Reading a nanobody interface on an acylphosphatase

The target is an acylphosphatase from Halobacteriovorax, possibly a single domain of the full protein, and the binder is a nanobody of 113 residues. Nobody has measured binding here: every structure and outcome comes from a computer prediction.

Target sequence: MMMEKSFNVFGKVQGIMFRQTFIRSCHRRKLCAGASNSHENKQMVTCTVSGNEEEIDSLLNDLLNLEKLNSWGARVEKIQELDLVFDLDKHQVTTENVDSFKWSEGVEFYL

Starting nanobody: EVQLVESGGGVVQPGGSLRLSCVASRITYRLYSMAWYRQTPGNQRDWLATIFSSGSTFYADSVKGRFTVSRDNAKNTVYLQMNSLRPEDTALYYCRDIYKGYWGQGTLVTVSS

Predicted complex (target, then binder):
Amino acid sequence: MMMEKSFNVFGKVQGIMFRQTFIRSCHRRKLCAGASNSHENKQMVTCTVSGNEEEIDSLLNDLLNLEKLNSWGARVEKIQELDLVFDLDKHQVTTENVDSFKWSEGVEFYL
Amino acid sequence: EVQLVESGGGVVQPGGSLRLSCVASRITYRLYSMAWYRQTPGNQRDWLATIFSSGSTFYADSVKGRFTVSRDNAKNTVYLQMNSLRPEDTALYYCRDIYKGYWGQGTLVTVSS
């Protein structure tokens, strides 16, 4: 069914094309999503996803079990569930605005 | 504080089968996801299979078709049915709540003649 989740991801996730990788993956999976770099913790990104439960399950499984998320070496080491869902519209990068940001054309996405 | 306890490991001949269990005790939250991993000496843990509360299942290519993950939500238990076992399946097998990050202590599987 439909669900919405917010969580923090920890690892090699800032300055390594993680938000583009994550949001483009969510778009391909027909999920609505947002991702924001943490100002306070350079190894943390806050994410929100919304959509089909089975697609969210698939995303979370891949996020945690792929050794590399992209050709630059983005990697999630752990996730922290958040009790409160962060609004999709308030994230830095979203499935609605991902194409409006500059990004490196040479990166290969694996997520 | 939740405890994940694996069982069902043992010694089995090549081509044989084993069923591993992972019981979550002292759980104060809904078990959303559980995954199985294995580890050989000197190597990192390898992901094998995941099952979610929705019933969705995912498998690593190395075990697809041979291993089946299932769950019994009433018992907070997840199973790994391992068929057509090979010597390279010899390892310490762990369960993990991948969303919360908790690990079990492992159960040993040895596949040898």
């Amino acid at each position: 069914m439909m669900m919405e989740k917010s969580f923090n991801v920890f690892g090699k996730v800032q300055g390594i094309m993680f938000r583009q990788t994550f949001i483009r993956s969510c778009h391909r999976r027909k999920l609505c999503a947002g991702a924001s770099n943490s100002h306070e913790n350079k190894q943390m990104v806050t994410c929100t996803v919304s959509g089909n439960e089975e697609e969210i399950d698939s995303l979370l499984n891949d996020l945690l079990n792929l050794e590399k998320l992209n050709s630059w070496g983005a990697r999630v080491e752990k996730i922290q569930e958040l009790d409160l869902v962060f609004d999709l519209d308030k994230h830095q990068v979203t499935t609605e605005n991902v194409d409006s940001f500059k990004w490196s054309e040479g990166v290969e996405f694996y997520l | 504080e939740v405890q994940l306890v694996e069982s069902g490991g043992g010694v089995v001949q090549p081509g044989g089968s084993l069923r591993l269990s992972c019981v979550a005790s002292r759980i104060t939250y809904r078990l959303y996801s559980m995954a199985w991993y294995r580890q050989t000496p000197g190597n990192q843990r390898d992901w094998l299979a995941t099952i979610f509360s929705s019933g969705s299942t995912f498998y690593a290519d190395s075990v697809k078709g041979r291993f089946t993950v299932s769950r019994d939500n009433a018992k907070n238990t997840v199973y790994l049915q391992m068929n057509s076992l090979r010597p390279e399946d010899t390892a310490l097998y762990y369960c993990r709540d991948i969303y919360k990050g908790y690990w079990g202590q492992g159960t040993l599987v040895t596949v040898s003649s």

Residues are numbered sequentially along each chain, not by an antibody scheme. The starting design lies along a helical stretch of the target and reaches onto a strand. In the binder's CDR2 loop, Thr50 hydrogen bonds to target Asn61 and Ser54 to target Asp57, while Phe52, Ser56 and Phe58 rest against the same helix. From the binder's framework, Tyr37 hydrogen bonds to target Asn65, and Trp47 covers target Asn61 and Asn65. In CDR3, Ile98 meets target Leu64, and Tyr99 lies against Ile79 and Glu81 of the target's strand.

Each round makes a mutation in the template, meaning the best design so far, and compares the two. The starting design is the first template.

Round 1. F58H changes a CDR2 phenylalanine that lies across target Asp57, Ser58 and Asn61. Provided F58H is present, the binder's hold on the target is predicted to loosen sharply, so the template stays. The variant has no reliable placement from which to read new contacts. Histidine is smaller and more polar, and probably cannot replace the broad, water-excluding face that phenylalanine lays on the helix.

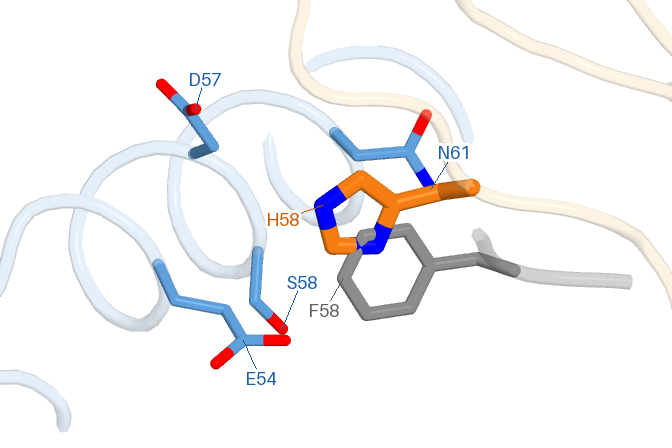
F58H with target Glu54, Asp57, Ser58 and Asn61, showing the old side chain in gray, the new one in orange and the target's residues in blue. In every panel, a dashed line is a polar contact in that particular model; some don't hold up in repeat predictions, and the text doesn't count them.

Round 2. T50V alters the CDR2 threonine that touches target Asn61 and hydrogen bonds to it. Set against the template, the variant's computed binding is far inferior, and it is dropped. The model cannot settle on where it sits. Valine has nearly the shape of threonine but carries a methyl in place of the hydroxyl, which points to the lost hydrogen bond as the likely cause.

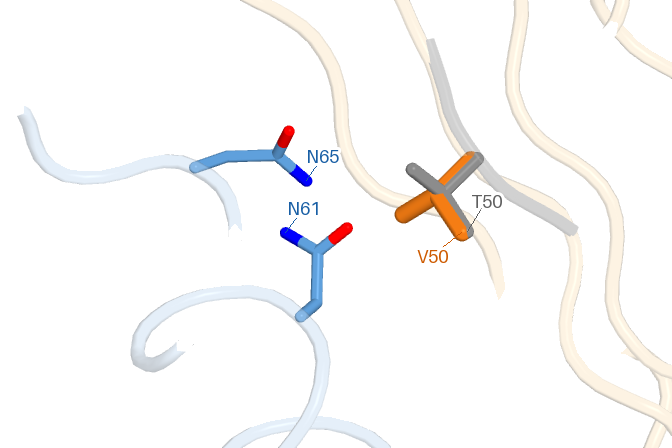
T50V, laid onto the earlier design's pose, with target Asn61 and Asn65.

Round 3. S54Y replaces the CDR2 serine that sits against target Glu53 and hydrogen bonds to target Asp57. For this variant, we'd expect binding to be much weaker than the template's, and the serine stays. No dependable arrangement of the complex emerges. Tyrosine also has a hydroxyl, but holds it at the far end of a large ring, presumably beyond the spot where the aspartate can use it.

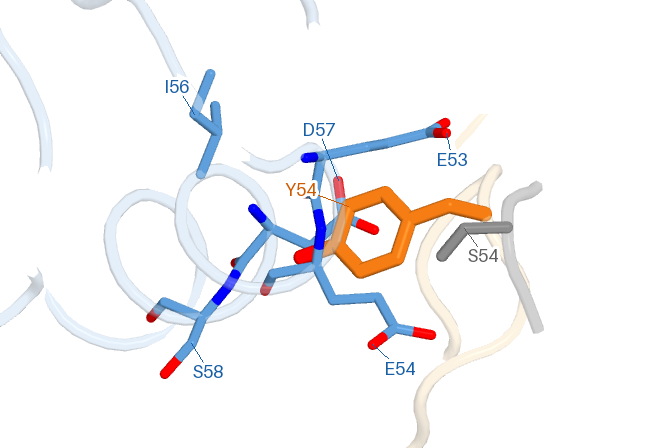
S54Y, laid onto the earlier design's pose, with target Glu53, Glu54, Ile56, Asp57 and Ser58.

Round 4. F52H changes the CDR2 phenylalanine resting on target Asp57 and Asn61. Against the target, the variant performs far worse than the template in the prediction and is set aside. Its position on the target is uncertain. Although both target residues are polar, a polar ring seems no substitute here, perhaps because the job is to cover their surfaces snugly.

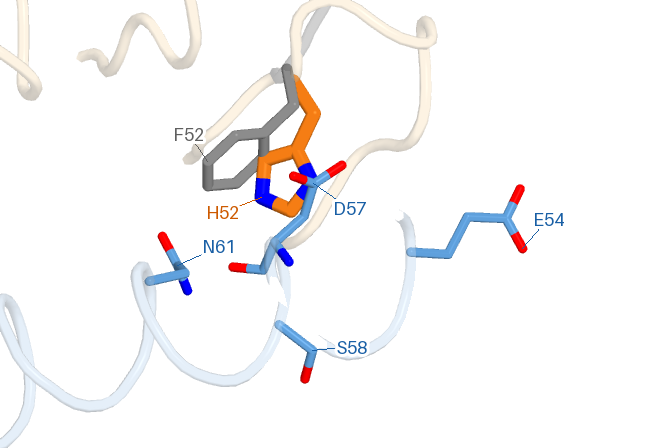
F52H, laid onto the earlier design's pose, with target Glu54, Asp57, Ser58 and Asn61.

Round 5. S56N swaps a CDR2 serine that leans on target Asp57 for asparagine. With S56N present, the modelled hold loosens greatly, and the template is unchanged. The variant cannot be placed with any assurance. Asparagine can in principle donate a hydrogen bond to aspartate, and the contacts do not explain why it fares so poorly.

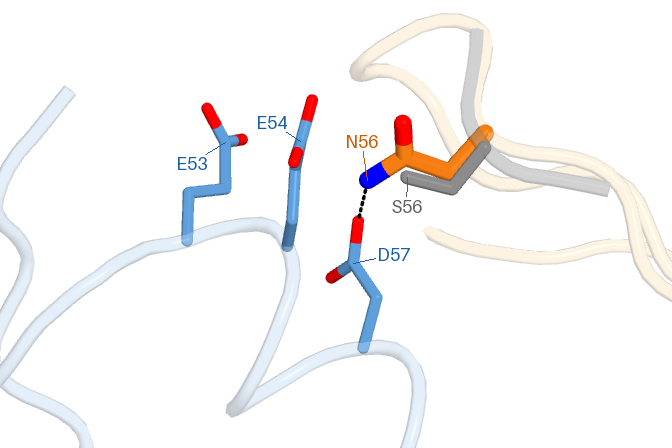
S56N with target Glu53, Glu54 and Asp57.

Round 6. F52M puts methionine in place of the binder's ring over target Asp57 and Asn61. Compared with the template, its predicted binding is markedly inferior, so Phe52 remains. The model gives no trustworthy binding geometry. Methionine is nonpolar but thin and flexible, which suggests that this position needs a flat, rigid shape as well as hydrophobicity.

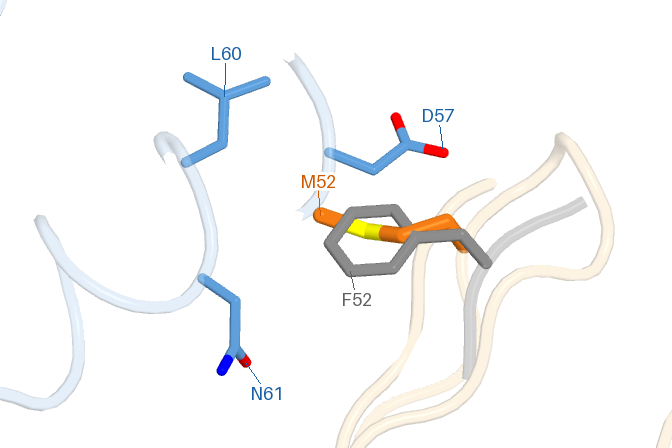
F52M with target Asp57, Leu60 and Asn61.

Round 7. S54N revisits the binder serine that touches target Glu53 and bonds to target Asp57. We'd expect this variant to bind far more weakly than the template, and it is discarded. Its docking is too uncertain to interpret. Asparagine's donor group sits farther from the backbone than serine's, so the exact reach of the hydrogen bond may be what matters.

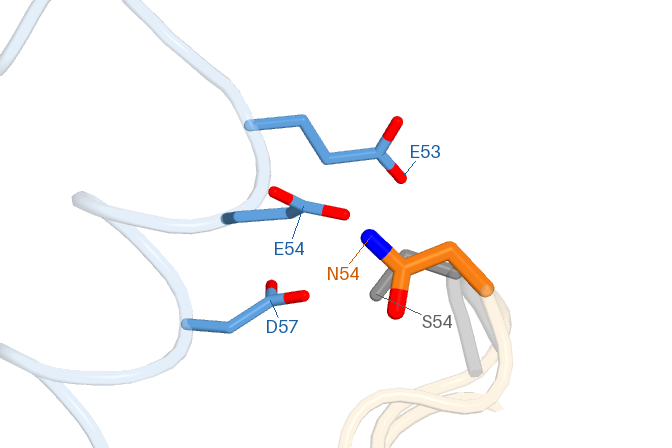
S54N, laid onto the earlier design's pose, with target Glu53, Glu54 and Asp57.

Round 8. I98V removes one carbon from the CDR3 isoleucine that meets target Leu64. The variant is predicted to perform much worse than the template, which stays in place. No well-defined complex results. Nonpolar contacts depend on close approach, and the shorter valine may leave a gap beside the leucine.

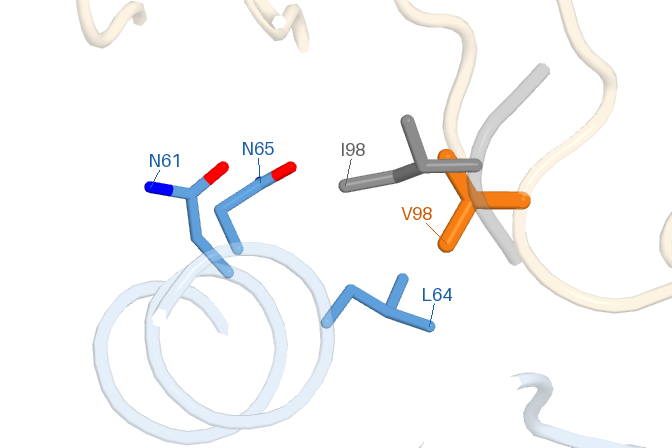
I98V with target Asn61, Leu64 and Asn65.

Round 9. K100S replaces a CDR3 lysine that has no lasting contact with the target. Provided K100S is present, the hold is predicted to tighten, and this variant becomes the template. Ser100 has no lasting contact either, but binder Tyr37 now presses against target Asn65. The effect is probably indirect: losing a long, charged side chain may let the loop or the whole binder settle differently, though the contacts do not establish how.

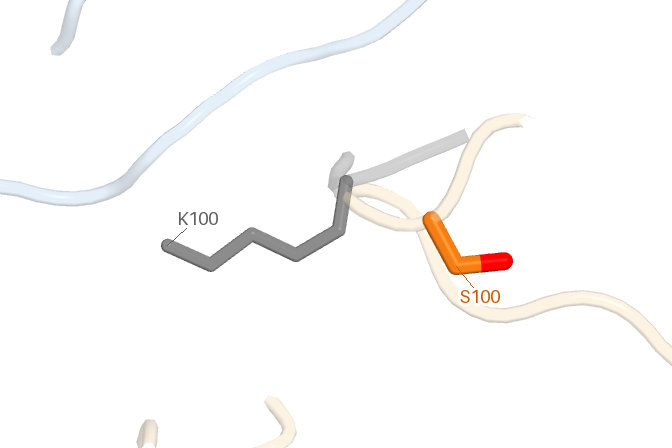
K100S, with the old binder laid onto the new pose and no target residue near enough to draw.

Round 10. F58H is now made in the template carrying K100S, where binder Phe58 still spans target Asp57, Ser58 and Asn61. Set against that template, its computed binding is far inferior, and Phe58 is kept. Once more there is no credible placement. The same result in two backgrounds strengthens the inference that the helix favors the larger, less polar ring.

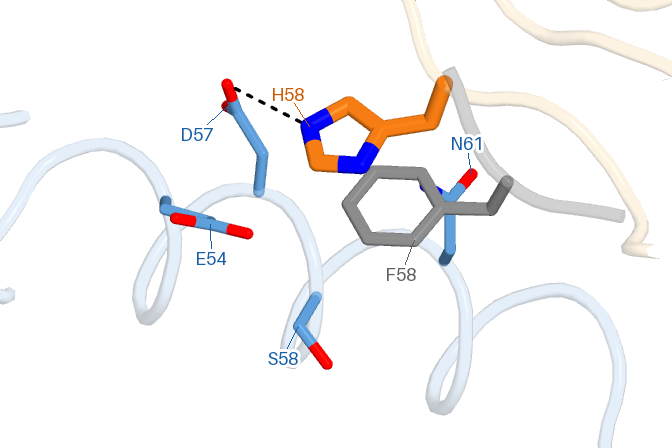
F58H with target Glu54, Asp57, Ser58 and Asn61.

Round 11. Y99F removes the hydroxyl from a CDR3 tyrosine that, in this template, lies against target Ile79 and Gln80. We'd expect binding to be stronger than the template's, so Y99F is carried forward with K100S. Phe99 touches target Leu60, Ile79 and Glu81, and binder Arg96 gains contact with target Leu64. Without a polar tip that needs water or a partner, the ring can probably nestle into the nonpolar patch between helix and strand.

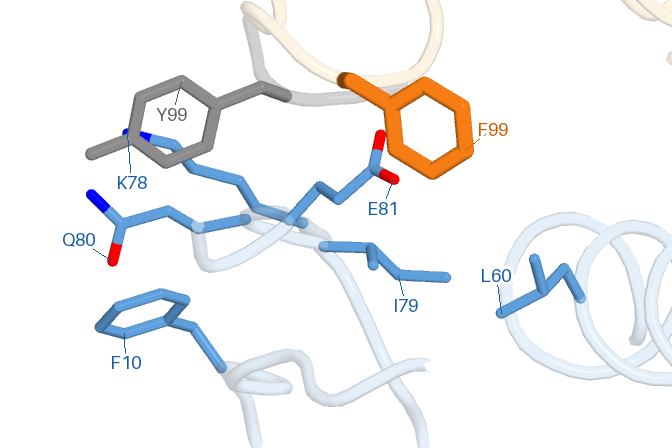
Y99F with target Phe10, Leu60, Lys78, Ile79, Gln80 and Glu81.

Round 12. I98F enlarges the binder isoleucine in contact with target Leu64. In the model, the variant performs far worse than the template, and Ile98 stays. Phe98 reaches target Leu60 and Ile79 as well as Leu64, so a wider reach is no guarantee of a better design. It may crowd binder Phe99, which uses Leu60 and Ile79 too. Together with I98V, this suggests a space closely fitted to isoleucine.

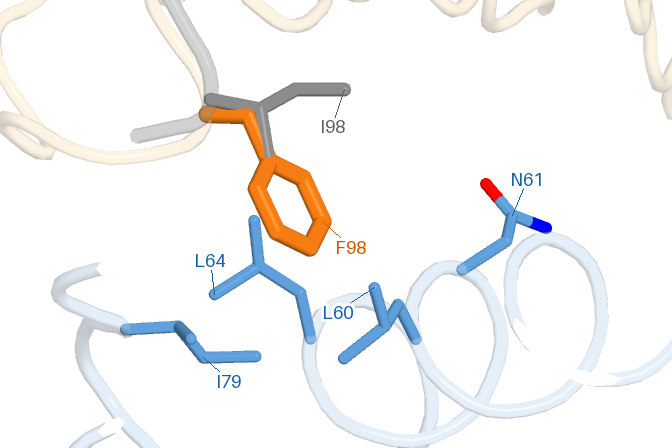
I98F with target Leu60, Asn61, Leu64 and Ile79.

Round 13. R96W changes the CDR3 arginine that rests on target Leu64 and hydrogen bonds to the backbone of target Glu77. With R96W present, the predicted hold loosens a great deal, and the mutation is not kept. Trp96 still touches Leu64, but the backbone bond is gone. Arginine probably suits this spot because it does two jobs, offering a nonpolar stem to the leucine and a hydrogen-bonding tip to the strand.

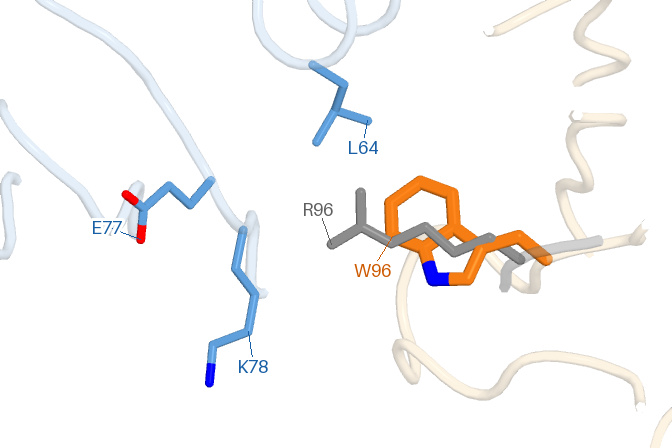
R96W with target Leu64, Glu77 and Lys78.

Round 14. T50S takes the methyl off the binder threonine that hydrogen bonds to target Asn61. Set against the template, the variant's modelled binding is superior, and T50S joins Y99F and K100S in the new template. Ser50 keeps the bond to Asn61. Read alongside T50V, this implies that the hydroxyl is the useful part. The contacts do not explain the gain itself, although serine may have more freedom to aim its bond.

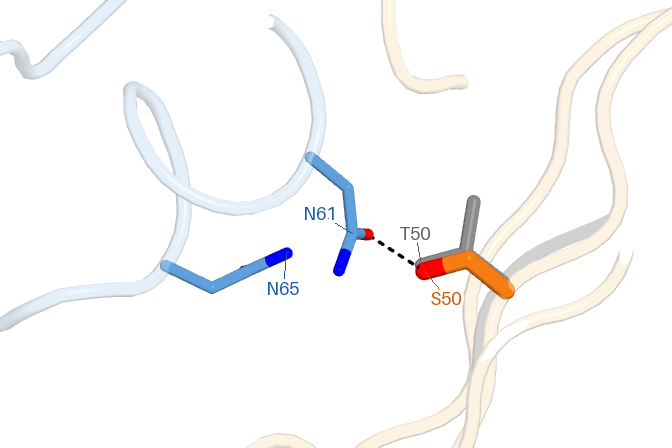
T50S with target Asn61 and Asn65.

Round 15. F52L replaces the binder ring that now covers target Asp57, Leu60 and Asn61. For this variant, we'd expect much weaker binding than the template's, and it goes no further. The model finds no convincing way to seat it. Leucine would seem a natural partner for target Leu60, but its branched shape probably cannot span the surface that the flat ring does.

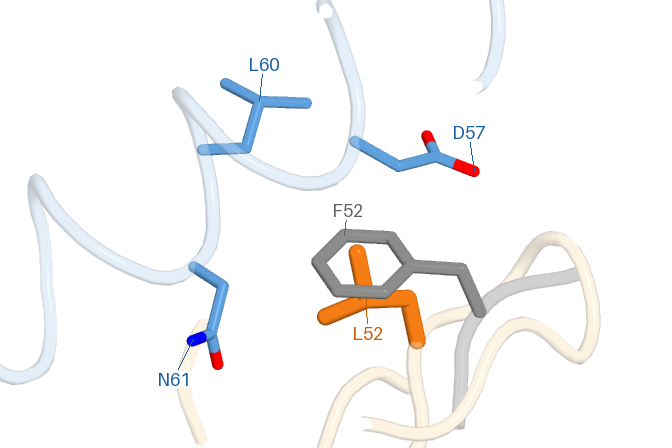
F52L with target Asp57, Leu60 and Asn61.

Round 16. F52N offers a small amide in place of that same ring over target Asp57, Leu60 and Asn61. The variant is computed to perform far worse than the template, which is retained. Its placement is unresolved. With histidine, methionine, leucine and asparagine all falling well short, the simplest reading is that this position needs phenylalanine's size, flatness and nonpolar character together.

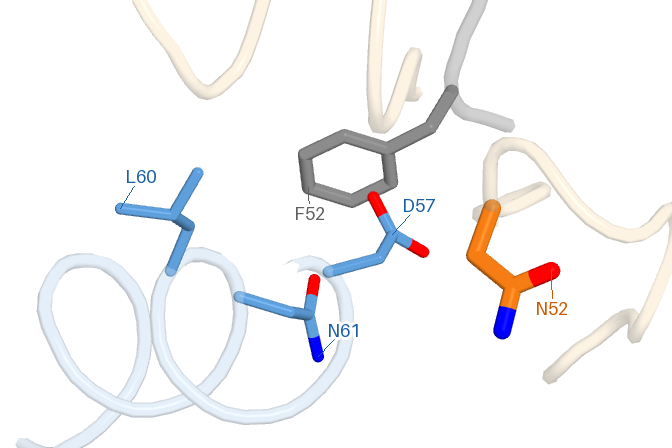
F52N with target Asp57, Leu60 and Asn61.

Round 17. F99K exchanges the CDR3 ring on target Leu60, Ile79 and Glu81 for a positively charged chain. Provided F99K is present, the hold is predicted to loosen, so Phe99 stays. Lys99 only grazes target Ile79, Gln80 and Glu81, and binder Arg96 loses its contact with target Leu64. The nearby glutamate might seem to invite a lysine, but covering the nonpolar patch appears to be worth more than an opposite charge.

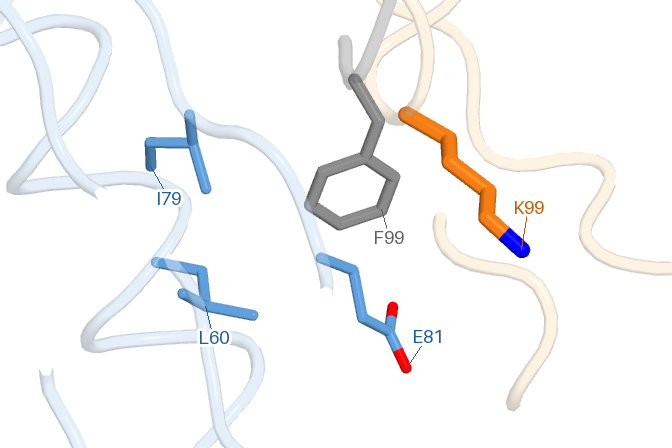
F99K with target Leu60, Ile79 and Glu81.

Round 18. S54T adds a methyl to the binder serine that touches target Glu53 and hydrogen bonds to target Asp57. Compared with the template, its predicted binding is essentially indistinguishable, and the template stands. Thr54 preserves both interactions. Unlike tyrosine and asparagine, threonine holds a hydroxyl at the same distance from the backbone as serine, which is likely why it is tolerated.

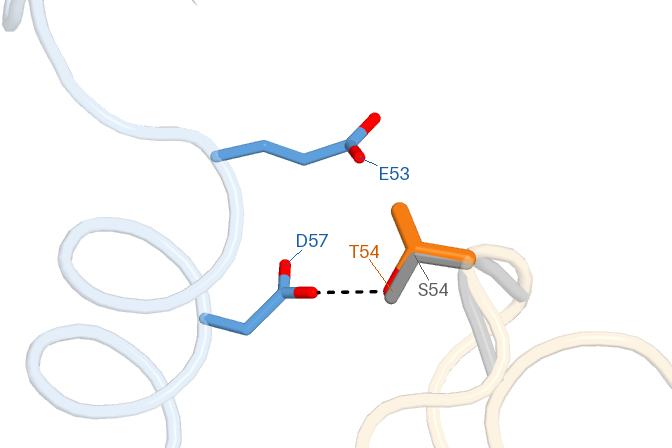
S54T with target Glu53 and Asp57.

Round 19. S56H changes the binder serine that, in this template, both touches target Asp57 and hydrogen bonds to it. We'd expect binding to be on par with the template's, and the mutation is not adopted. His56 keeps a bond to Asp57 and lies against target Glu53 and Glu54, with no clear benefit. Size alone therefore seems unlikely to explain the S56N result, although that mutation was made in an earlier template.

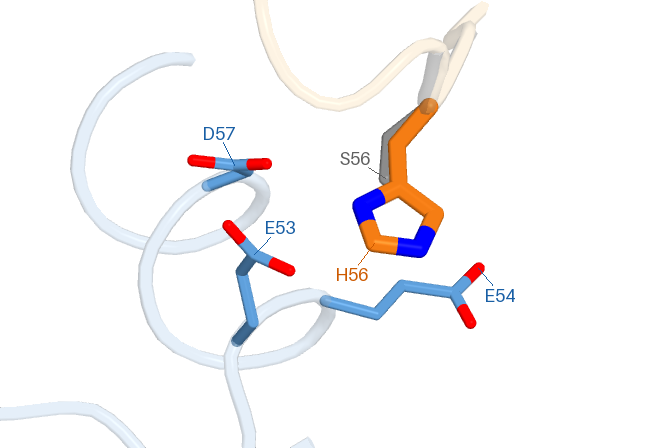
S56H with target Glu53, Glu54 and Asp57.

The best design overall is the template from round 14, T50S+Y99F+K100S. It is predicted to bind far better than the starting design, and the model is confident about its interface.

Final nanobody: EVQLVESGGGVVQPGGSLRLSCVASRITYRLYSMAWYRQTPGNQRDWLASIFSSGSTFYADSVKGRFTVSRDNAKNTVYLQMNSLRPEDTALYYCRDIFSGYWGQGTLVTVSS

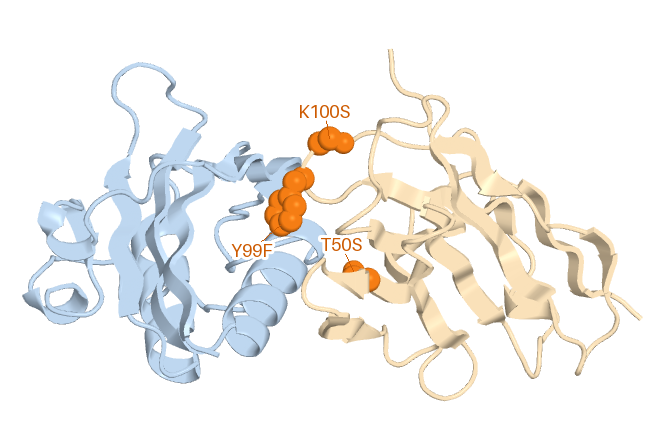
The whole final complex, with the target in pale blue, the binder in pale orange and the side chains that differ from the start as orange spheres.

Along the target's helix, the predictions favor short hydrogen-bonding side chains set among broad aromatic rings. Target Asn61 pairs with a hydroxyl at binder position 50, preferably serine. Target Asp57 pairs with serine or threonine at binder position 54, and with serine or histidine at 56. Binder Phe52 and Phe58 cover this same stretch, and no replacement tried for either is tolerated. Framework Tyr37 and Trp47 meet the helix around target Asn65, though neither is tested by mutation.

Where helix meets strand, at target Leu60, Leu64 and Ile79, the predictions favor closely fitted nonpolar side chains: isoleucine at binder position 98 and phenylalanine at 99. Binder Arg96 links target Leu64 to the backbone of target Glu77, and serine is preferred to lysine at position 100, just outside the interface. The changes to avoid in the binder are removing the hydroxyl at 50, putting tyrosine or asparagine at 54 or asparagine at 56, giving up the phenylalanines at 52 and 58, trading Arg96 for tryptophan, shrinking or enlarging Ile98, and placing a polar tip or positive charge at 99.